# Reading a nanobody interface on Apau_0771

The target is Apau_0771, a UPF0122 protein from Synergistaceae, and the sequence used here may be one domain of it. The binding site is mostly helical, with nonpolar side chains flanked by charged ones.

Target sequence: MEPEKRLEERLRMGRLYDRYGALLTPKQREACDLVLLQDWSLAEAASALGVTRQGIHDLIQRSREHLEEAEAALGFLKERQKLHRALADLVGRHREELPEPFVRELFVLIEPEEGDSADV

Starting nanobody (VHH): QVQLVESGGGSVQAGGSLRLSCAASGVTLSLAVAGWFRQAPGKQREFVAAISLSRGSSYYADSVKGRFTITRDNAKNTMYLQMDSLKPEDTAVYYCNAYTYSLSGSNAQYWGQGTQVTVSS

A model of the two together, with the target as the first chain:
């Protein structure tokens, strides 16, 4: 499995979990906290939660499905990205009318990497 | 500020129906998603259903799919949870909840005070 694809998948799951983790069952959240946030192995998480390694794998897979279904229905990440792009475009169209310190502050707020998973 | 007020809770026999309402007031134009959570005694709060206020599309917990329906009335700033085929395990305090879109990405959430639903065998 290519490392870049694995990292991209983890980053997306992290962003979805940040937005939609409350929609998961308590057991699913426990599994995701250990495996997705704390980077525990499936074996370690299985031991901590008193289930089999296959049980943890199934919890994580079910959680990923729920997170993706929630985003497909509710669109929170997609709509936020759309808003950020629209705002950046608006600022760009009016750049000569805006003070440079204001523009710099705004782009710090709408930076995609900071706005996706690290903002809490 | 946004204030959410639940209503429509009560007691019913298993197999019965109830309809919960959640009325929003205050600065509601920024609300993006609304939904329901529930908490039974001694248990963690769990997700029930959510709806996009702009799209109208909905998402349900597996335990309620096919029995519960979430809808919205944007003109009244109210959302509803129709609960059919109720079971004793649906007994809980039901909380409505809403999220805003935030430019900074902060998790601006609002919660109601809760309404009791009791389903008897």

Residues are numbered sequentially along each chain, not by an antibody scheme. Every structure and binding outcome here is a computer prediction rather than a measurement. Each design is compared with the parent sequence, meaning the best one so far.

## CDR3 and the CDR2 face

Problem: What does N107D, an amide-to-acid mutation in CDR3, do?

Solution: The design is expected to be a stronger binder and becomes the parent sequence. Asn107 only grazes the target's Arg19, whereas Asp107 forms salt bridges with Arg19 and Arg80 and packs against Phe76 and Arg80. A negative charge between arginines likely explains the gain, despite some lost packing elsewhere in CDR3.

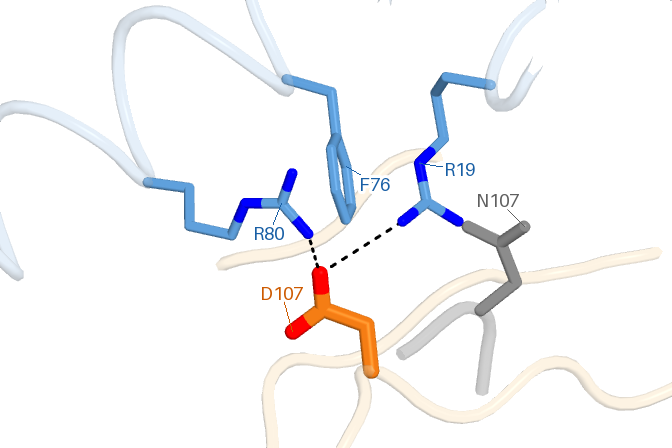
N107D, with the old side chain in gray overlaid on the new pose, the new one in orange, and the target's Arg19, Phe76 and Arg80 in blue. The close-ups each come from a single predicted structure, whose polar contacts are dashed; the description keeps to bonds found in a majority of the models.

Problem: How does I51Y/S52N in CDR2 fare together with G105K in CDR3?

Solution: It ranks far lower. In the parent sequence, Ser52 rests on the target's Leu74, while Ile51 and Gly105 skim Leu74 and Leu109. All three replacements are larger and may crowd the interface, but no reliable pose emerges to show this.

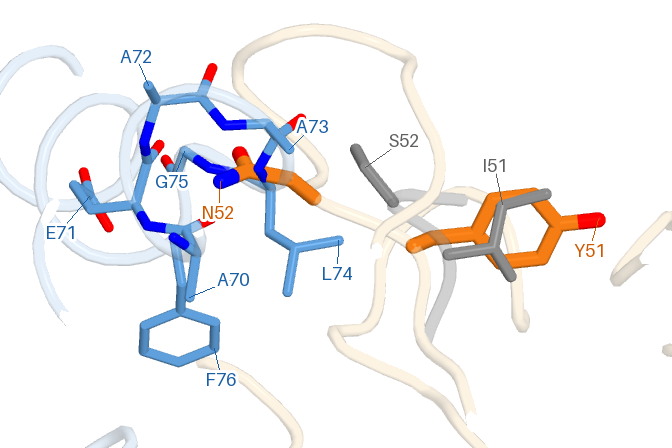
S52N and I51Y overlaid on the parent's pose, beside target residues Ala70 to Phe76.

Problem: What follows from S58F/Y59I/D107P, which spans CDR2 and CDR3?

Solution: Predicted affinity is much lower, and the binder's placement is uncertain. Ser58 makes little contact, but Tyr59 covers the target's Leu23, Glu69, Ala70, Ala73 and Leu74. Isoleucine lacks that broad ring, and proline cannot make Asp107's salt bridges. Either loss could be costly.

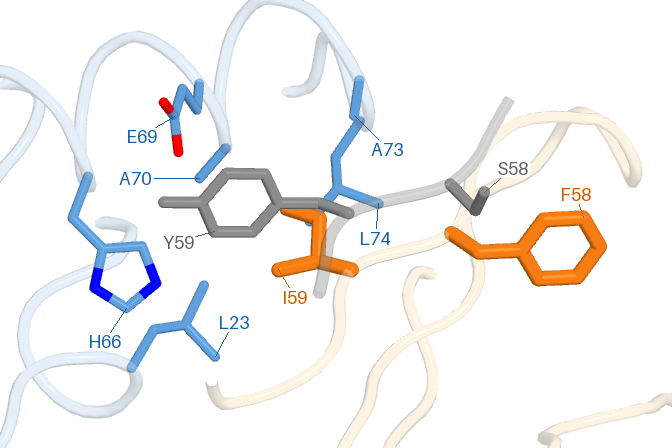
Y59I and S58F near the target's Leu23, Glu69, Ala70, Ala73 and Leu74.

Problem: What happens when CDR2 takes I51H/S52T/Y59N?

Solution: This is expected to be a much weaker binder. No dependable pose is found. Positions 51 and 52 both change beside the target's Leu74, and a small polar asparagine probably cannot replace Tyr59's packing, though the effects cannot be separated.

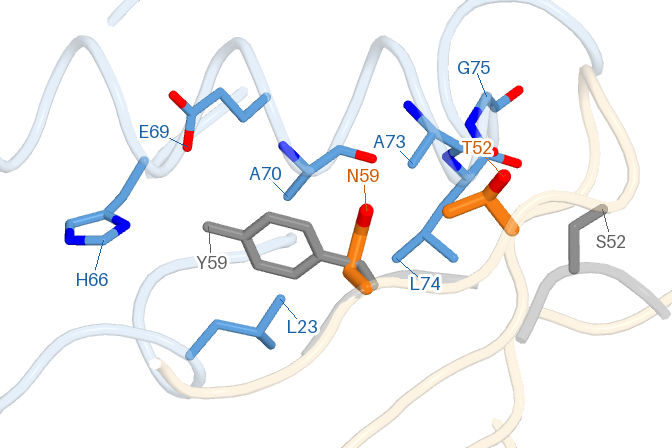
Y59N and S52T overlaid on the parent's pose, near the target's Leu23, Ala70 and Leu74.

Problem: What about S52N/S54R/R55G, around the tip of CDR2?

Solution: The design ranks lower. Asn52 keeps serine's packing on the target's Leu74 and adds hydrogen bonds to that residue's backbone and to Glu79, which the new Arg54 only brushes. Gly55, however, gives up arginine's hydrogen bond to the Ala72 backbone and its packing on Leu74 and Gly75. That loss may outweigh the additions.

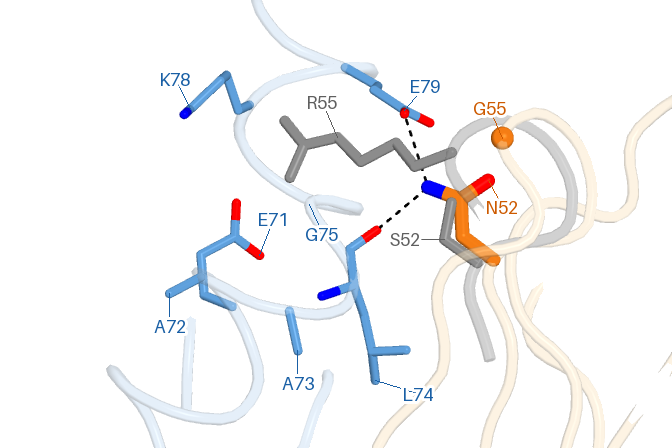
R55G and S52N beside the target's Ala72, Leu74, Gly75 and Glu79.

Problem: How does S58T/Y59A in CDR2 combine with L103E in CDR3?

Solution: Predicted affinity falls sharply, with no trustworthy pose. Threonine is a modest change, but alanine strips away Tyr59's ring, and glutamate puts a charge where Leu103 lightly meets the target's Leu87 and Leu109. All the designs replacing Tyr59 fare badly, although each carries other mutations.

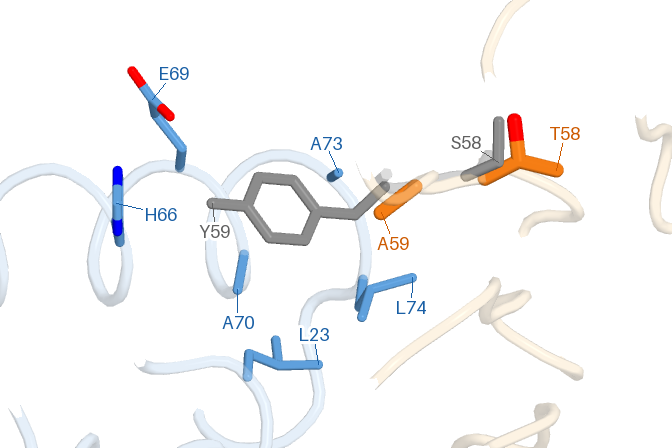
Y59A and S58T near the target's Leu23, His66, Glu69 and Ala70.

## The loops around target residues Leu74 and Phe76

Problem: What comes of A32F in CDR1 with Y99A/Y101L in CDR3?

Solution: Predicted affinity is higher, so this becomes the parent sequence. Ala32 has no stable contact, whereas Phe32 lies against the target's Gly75, Phe76 and Glu79. Leu101 keeps tyrosine's packing on Phe76 and Arg80 and adds Glu79, while Ala99 gives up packing on Arg19. The binder's Ser102 also gains a backbone hydrogen bond to Arg80. Smaller CDR3 side chains may make room for the new ring, but the credit belongs to the set.

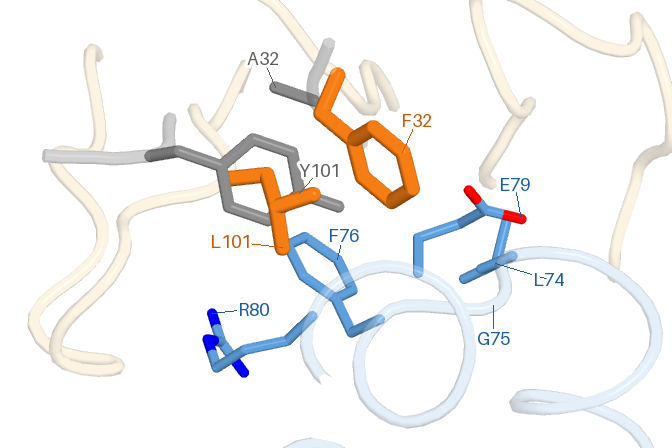
Y101L and A32F with the target's Gly75, Phe76, Glu79 and Arg80.

Problem: What does the CDR2 mutation S52N do on its own?

Solution: It ranks far below the parent sequence. Ser52 only skims the target's Ala73 and Leu74, and Asn52 gains a hydrogen bond to the Leu74 backbone. Yet the binder's Phe32 loses its packing on Gly75, Phe76 and Glu79. In this sequence, the new bond seems to come at the expense of a more valuable contact.

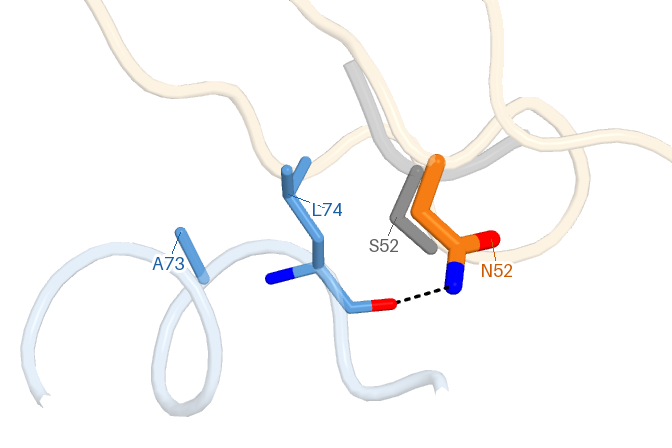
S52N beside the target's Ala73 and Leu74.

Problem: How does F32M/A50Y/L101Q, one mutation in each CDR, compare?

Solution: A much weaker binder is expected, and its pose is unresolved. Methionine removes the ring at position 32, and glutamine makes position 101 polar, both beside the target's Phe76. Tyrosine may also be too large where Ala50 sits against Leu74.

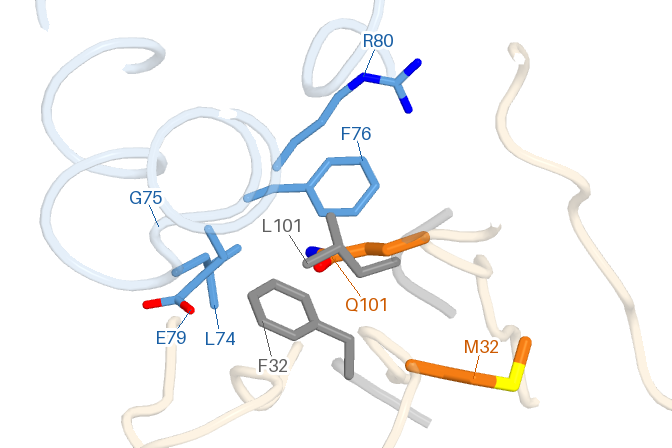
L101Q and F32M near the target's Gly75, Phe76, Glu79 and Arg80.

Problem: What is the effect of S57F in CDR2 with T100F/L103V in CDR3?

Solution: Predicted affinity is far lower. Phe57 still packs on the target's Ala73 but lacks the hydroxyl that lets serine bond to its backbone. Phe100 loses threonine's faint contact with Phe76. Val103 retains leucine's packing on Leu83 and Leu87 and its backbone hydrogen bond to His84. The lost Ser57 bond may matter, but the contacts do not fully explain so large a drop.

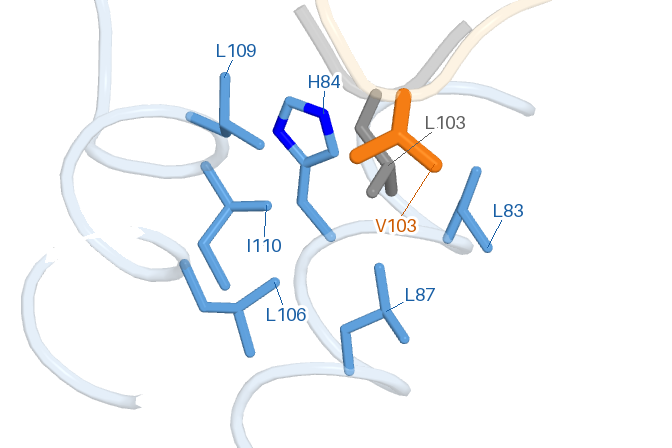
L103V with the target's Leu83, His84 and Leu87.

Problem: What does L29S in CDR1 do alongside S52N/S58A in CDR2?

Solution: The design ranks higher and is the new parent sequence. Asn52 again bonds to the target's Leu74 backbone, and this time the binder's Phe32 keeps its packing. Position 29 has no lasting contact before or after, and position 58 still just grazes Ala73. Since S52N alone ranks far lower, one or both companions may help the loops accommodate it, in a way the contacts do not reveal.

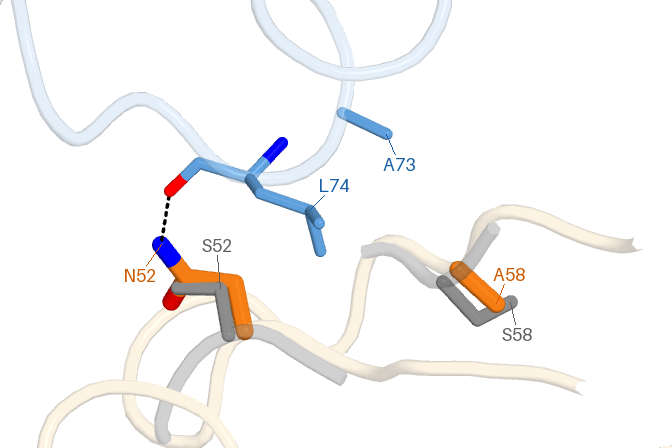
S52N and S58A next to the target's Ala73 and Leu74.

Problem: What happens with F32A in CDR1 and T100A/A108I in CDR3?

Solution: Binding is predicted to be much weaker. Ala32 still reaches the target's Phe76 but no longer Gly75 or Glu79. Ala100 loses a slight contact with Phe76, and position 108 stays off the target. The missing ring is a plausible cause, and a new backbone hydrogen bond from the binder's Gly105 to Arg80 does not compensate.

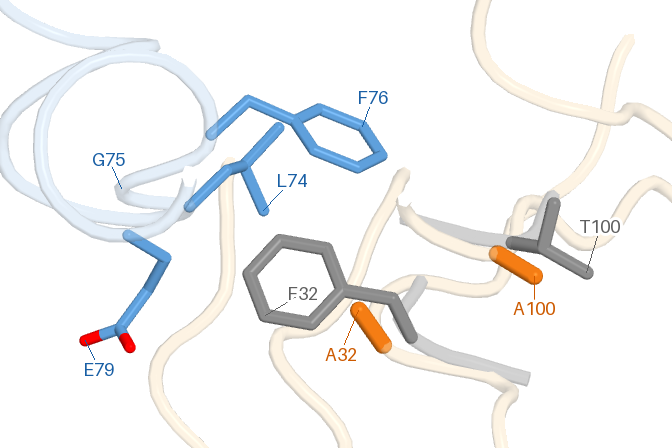
F32A and T100A near the target's Gly75, Phe76 and Glu79.

Problem: Where does F32P/N52F/L101V, spread across the three CDRs, rank?

Solution: It ranks far lower, and the complex cannot be modelled reliably. Proline lacks Phe32's broad face, and phenylalanine cannot make Asn52's side-chain hydrogen bond. Valine may be too short to span the target's Phe76, Glu79, Arg80 and Leu83 as Leu101 does.

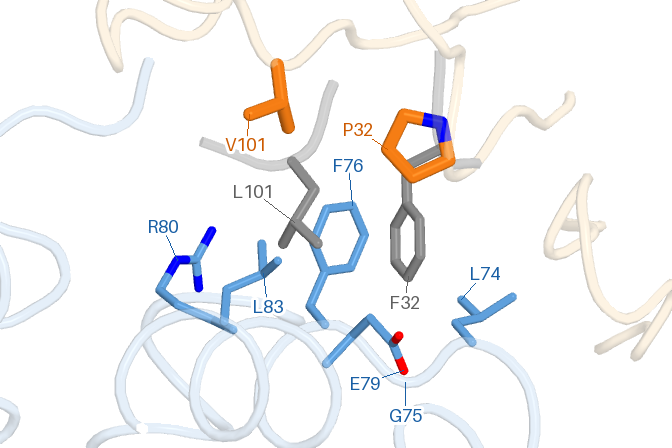
L101V and F32P overlaid on the parent's pose, with the target's Phe76, Glu79, Arg80 and Leu83.

Problem: What if F32A/N52S/A58S restores three starting residues in CDR1 and CDR2?

Solution: Predicted affinity is lower. Ala32 again holds only the target's Phe76, Ser52 packs on Leu74 instead of bonding to its backbone, and position 58 remains marginal. This fits a useful role for Phe32 and Asn52 without isolating either.

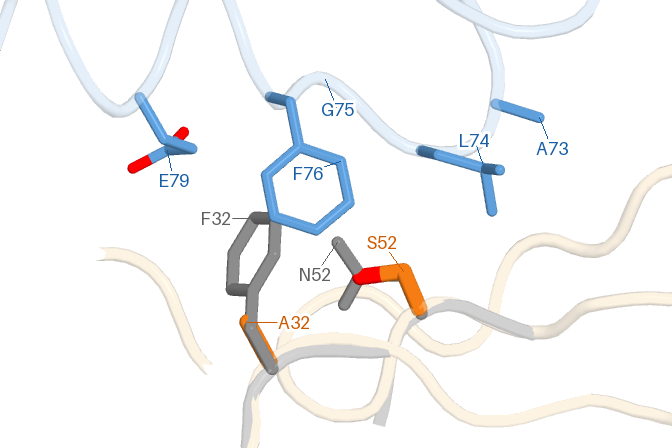
F32A and N52S with the target's Leu74, Gly75, Phe76 and Glu79.

Problem: How does N52Q in CDR2 fare with L103M/S106F in CDR3?

Solution: The design is expected to be a far weaker binder, with no convincing pose. Glutamine may overshoot the target's Leu74 backbone, and flexible methionine may fit Leu83 and Leu87 less well than leucine. Phe106 adds bulk where serine has no regular contact. The cause remains open.

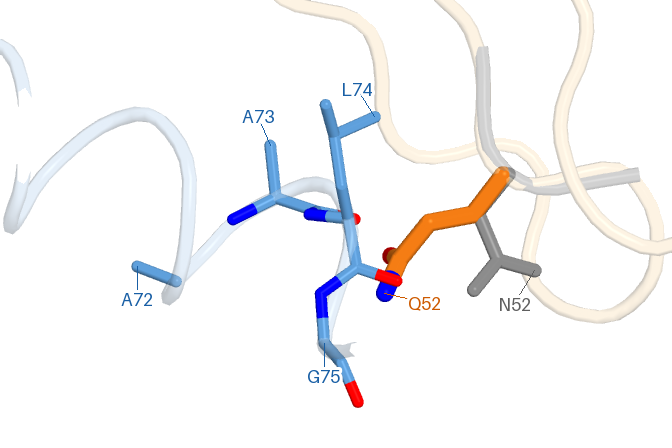
N52Q overlaid on the parent's pose, beside target residues Ala72 to Gly75.

## The whole interface

The best design carries L29S/A32F/S52N/S58A/Y99A/Y101L/N107D. It ranks far higher than the starting nanobody, and its interface is predicted with confidence.

Final sequence: QVQLVESGGGSVQAGGSLRLSCAASGVTSSLFVAGWFRQAPGKQREFVAAINLSRGSAYYADSVKGRFTITRDNAKNTMYLQMDSLKPEDTAVYYCNAATLSLSGSDAQYWGQGTQVTVSS

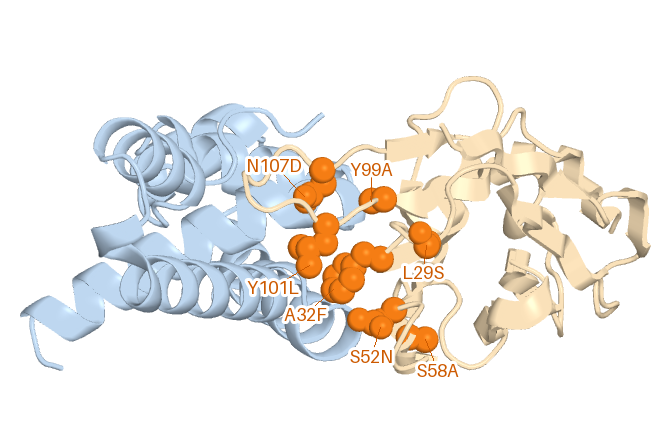
The final complex, with the target in pale blue, the binder in pale orange and the mutated side chains as orange spheres.

The predictions favor an acid at binder position 107, between the target's Arg19 and Arg80. They also favor nonpolar cover around the target's Phe76, from an aromatic ring at position 32 and leucine at 101, with alanine at 99. The binder's Leu103 extends this packing to Leu83 and Leu87.

In CDR2, the favored designs keep Tyr59 across the target's Leu23, Glu69 and Ala70, and a small Ala50 against Leu74. The binder's Asn52, Arg55 and Ser57 offer hydrogen bonds to the target backbone from Ala72 to Leu74, though Asn52 is favored only in the company of L29S/S58A. In the framework, Phe37, Gln44, Phe47 and Asp62 meet the target's Ala22, Arg29, Leu23 and Arg62, respectively, but their importance is untested.

Mostly on the evidence of combined mutations, the predictions argue against removing the rings at 32 and 59, putting aromatic bulk at 50 to 52 or 57 and 58, or making 101 and 103 polar. They also disfavor gaining a hydrogen bond at the cost of the packing around the target's Phe76.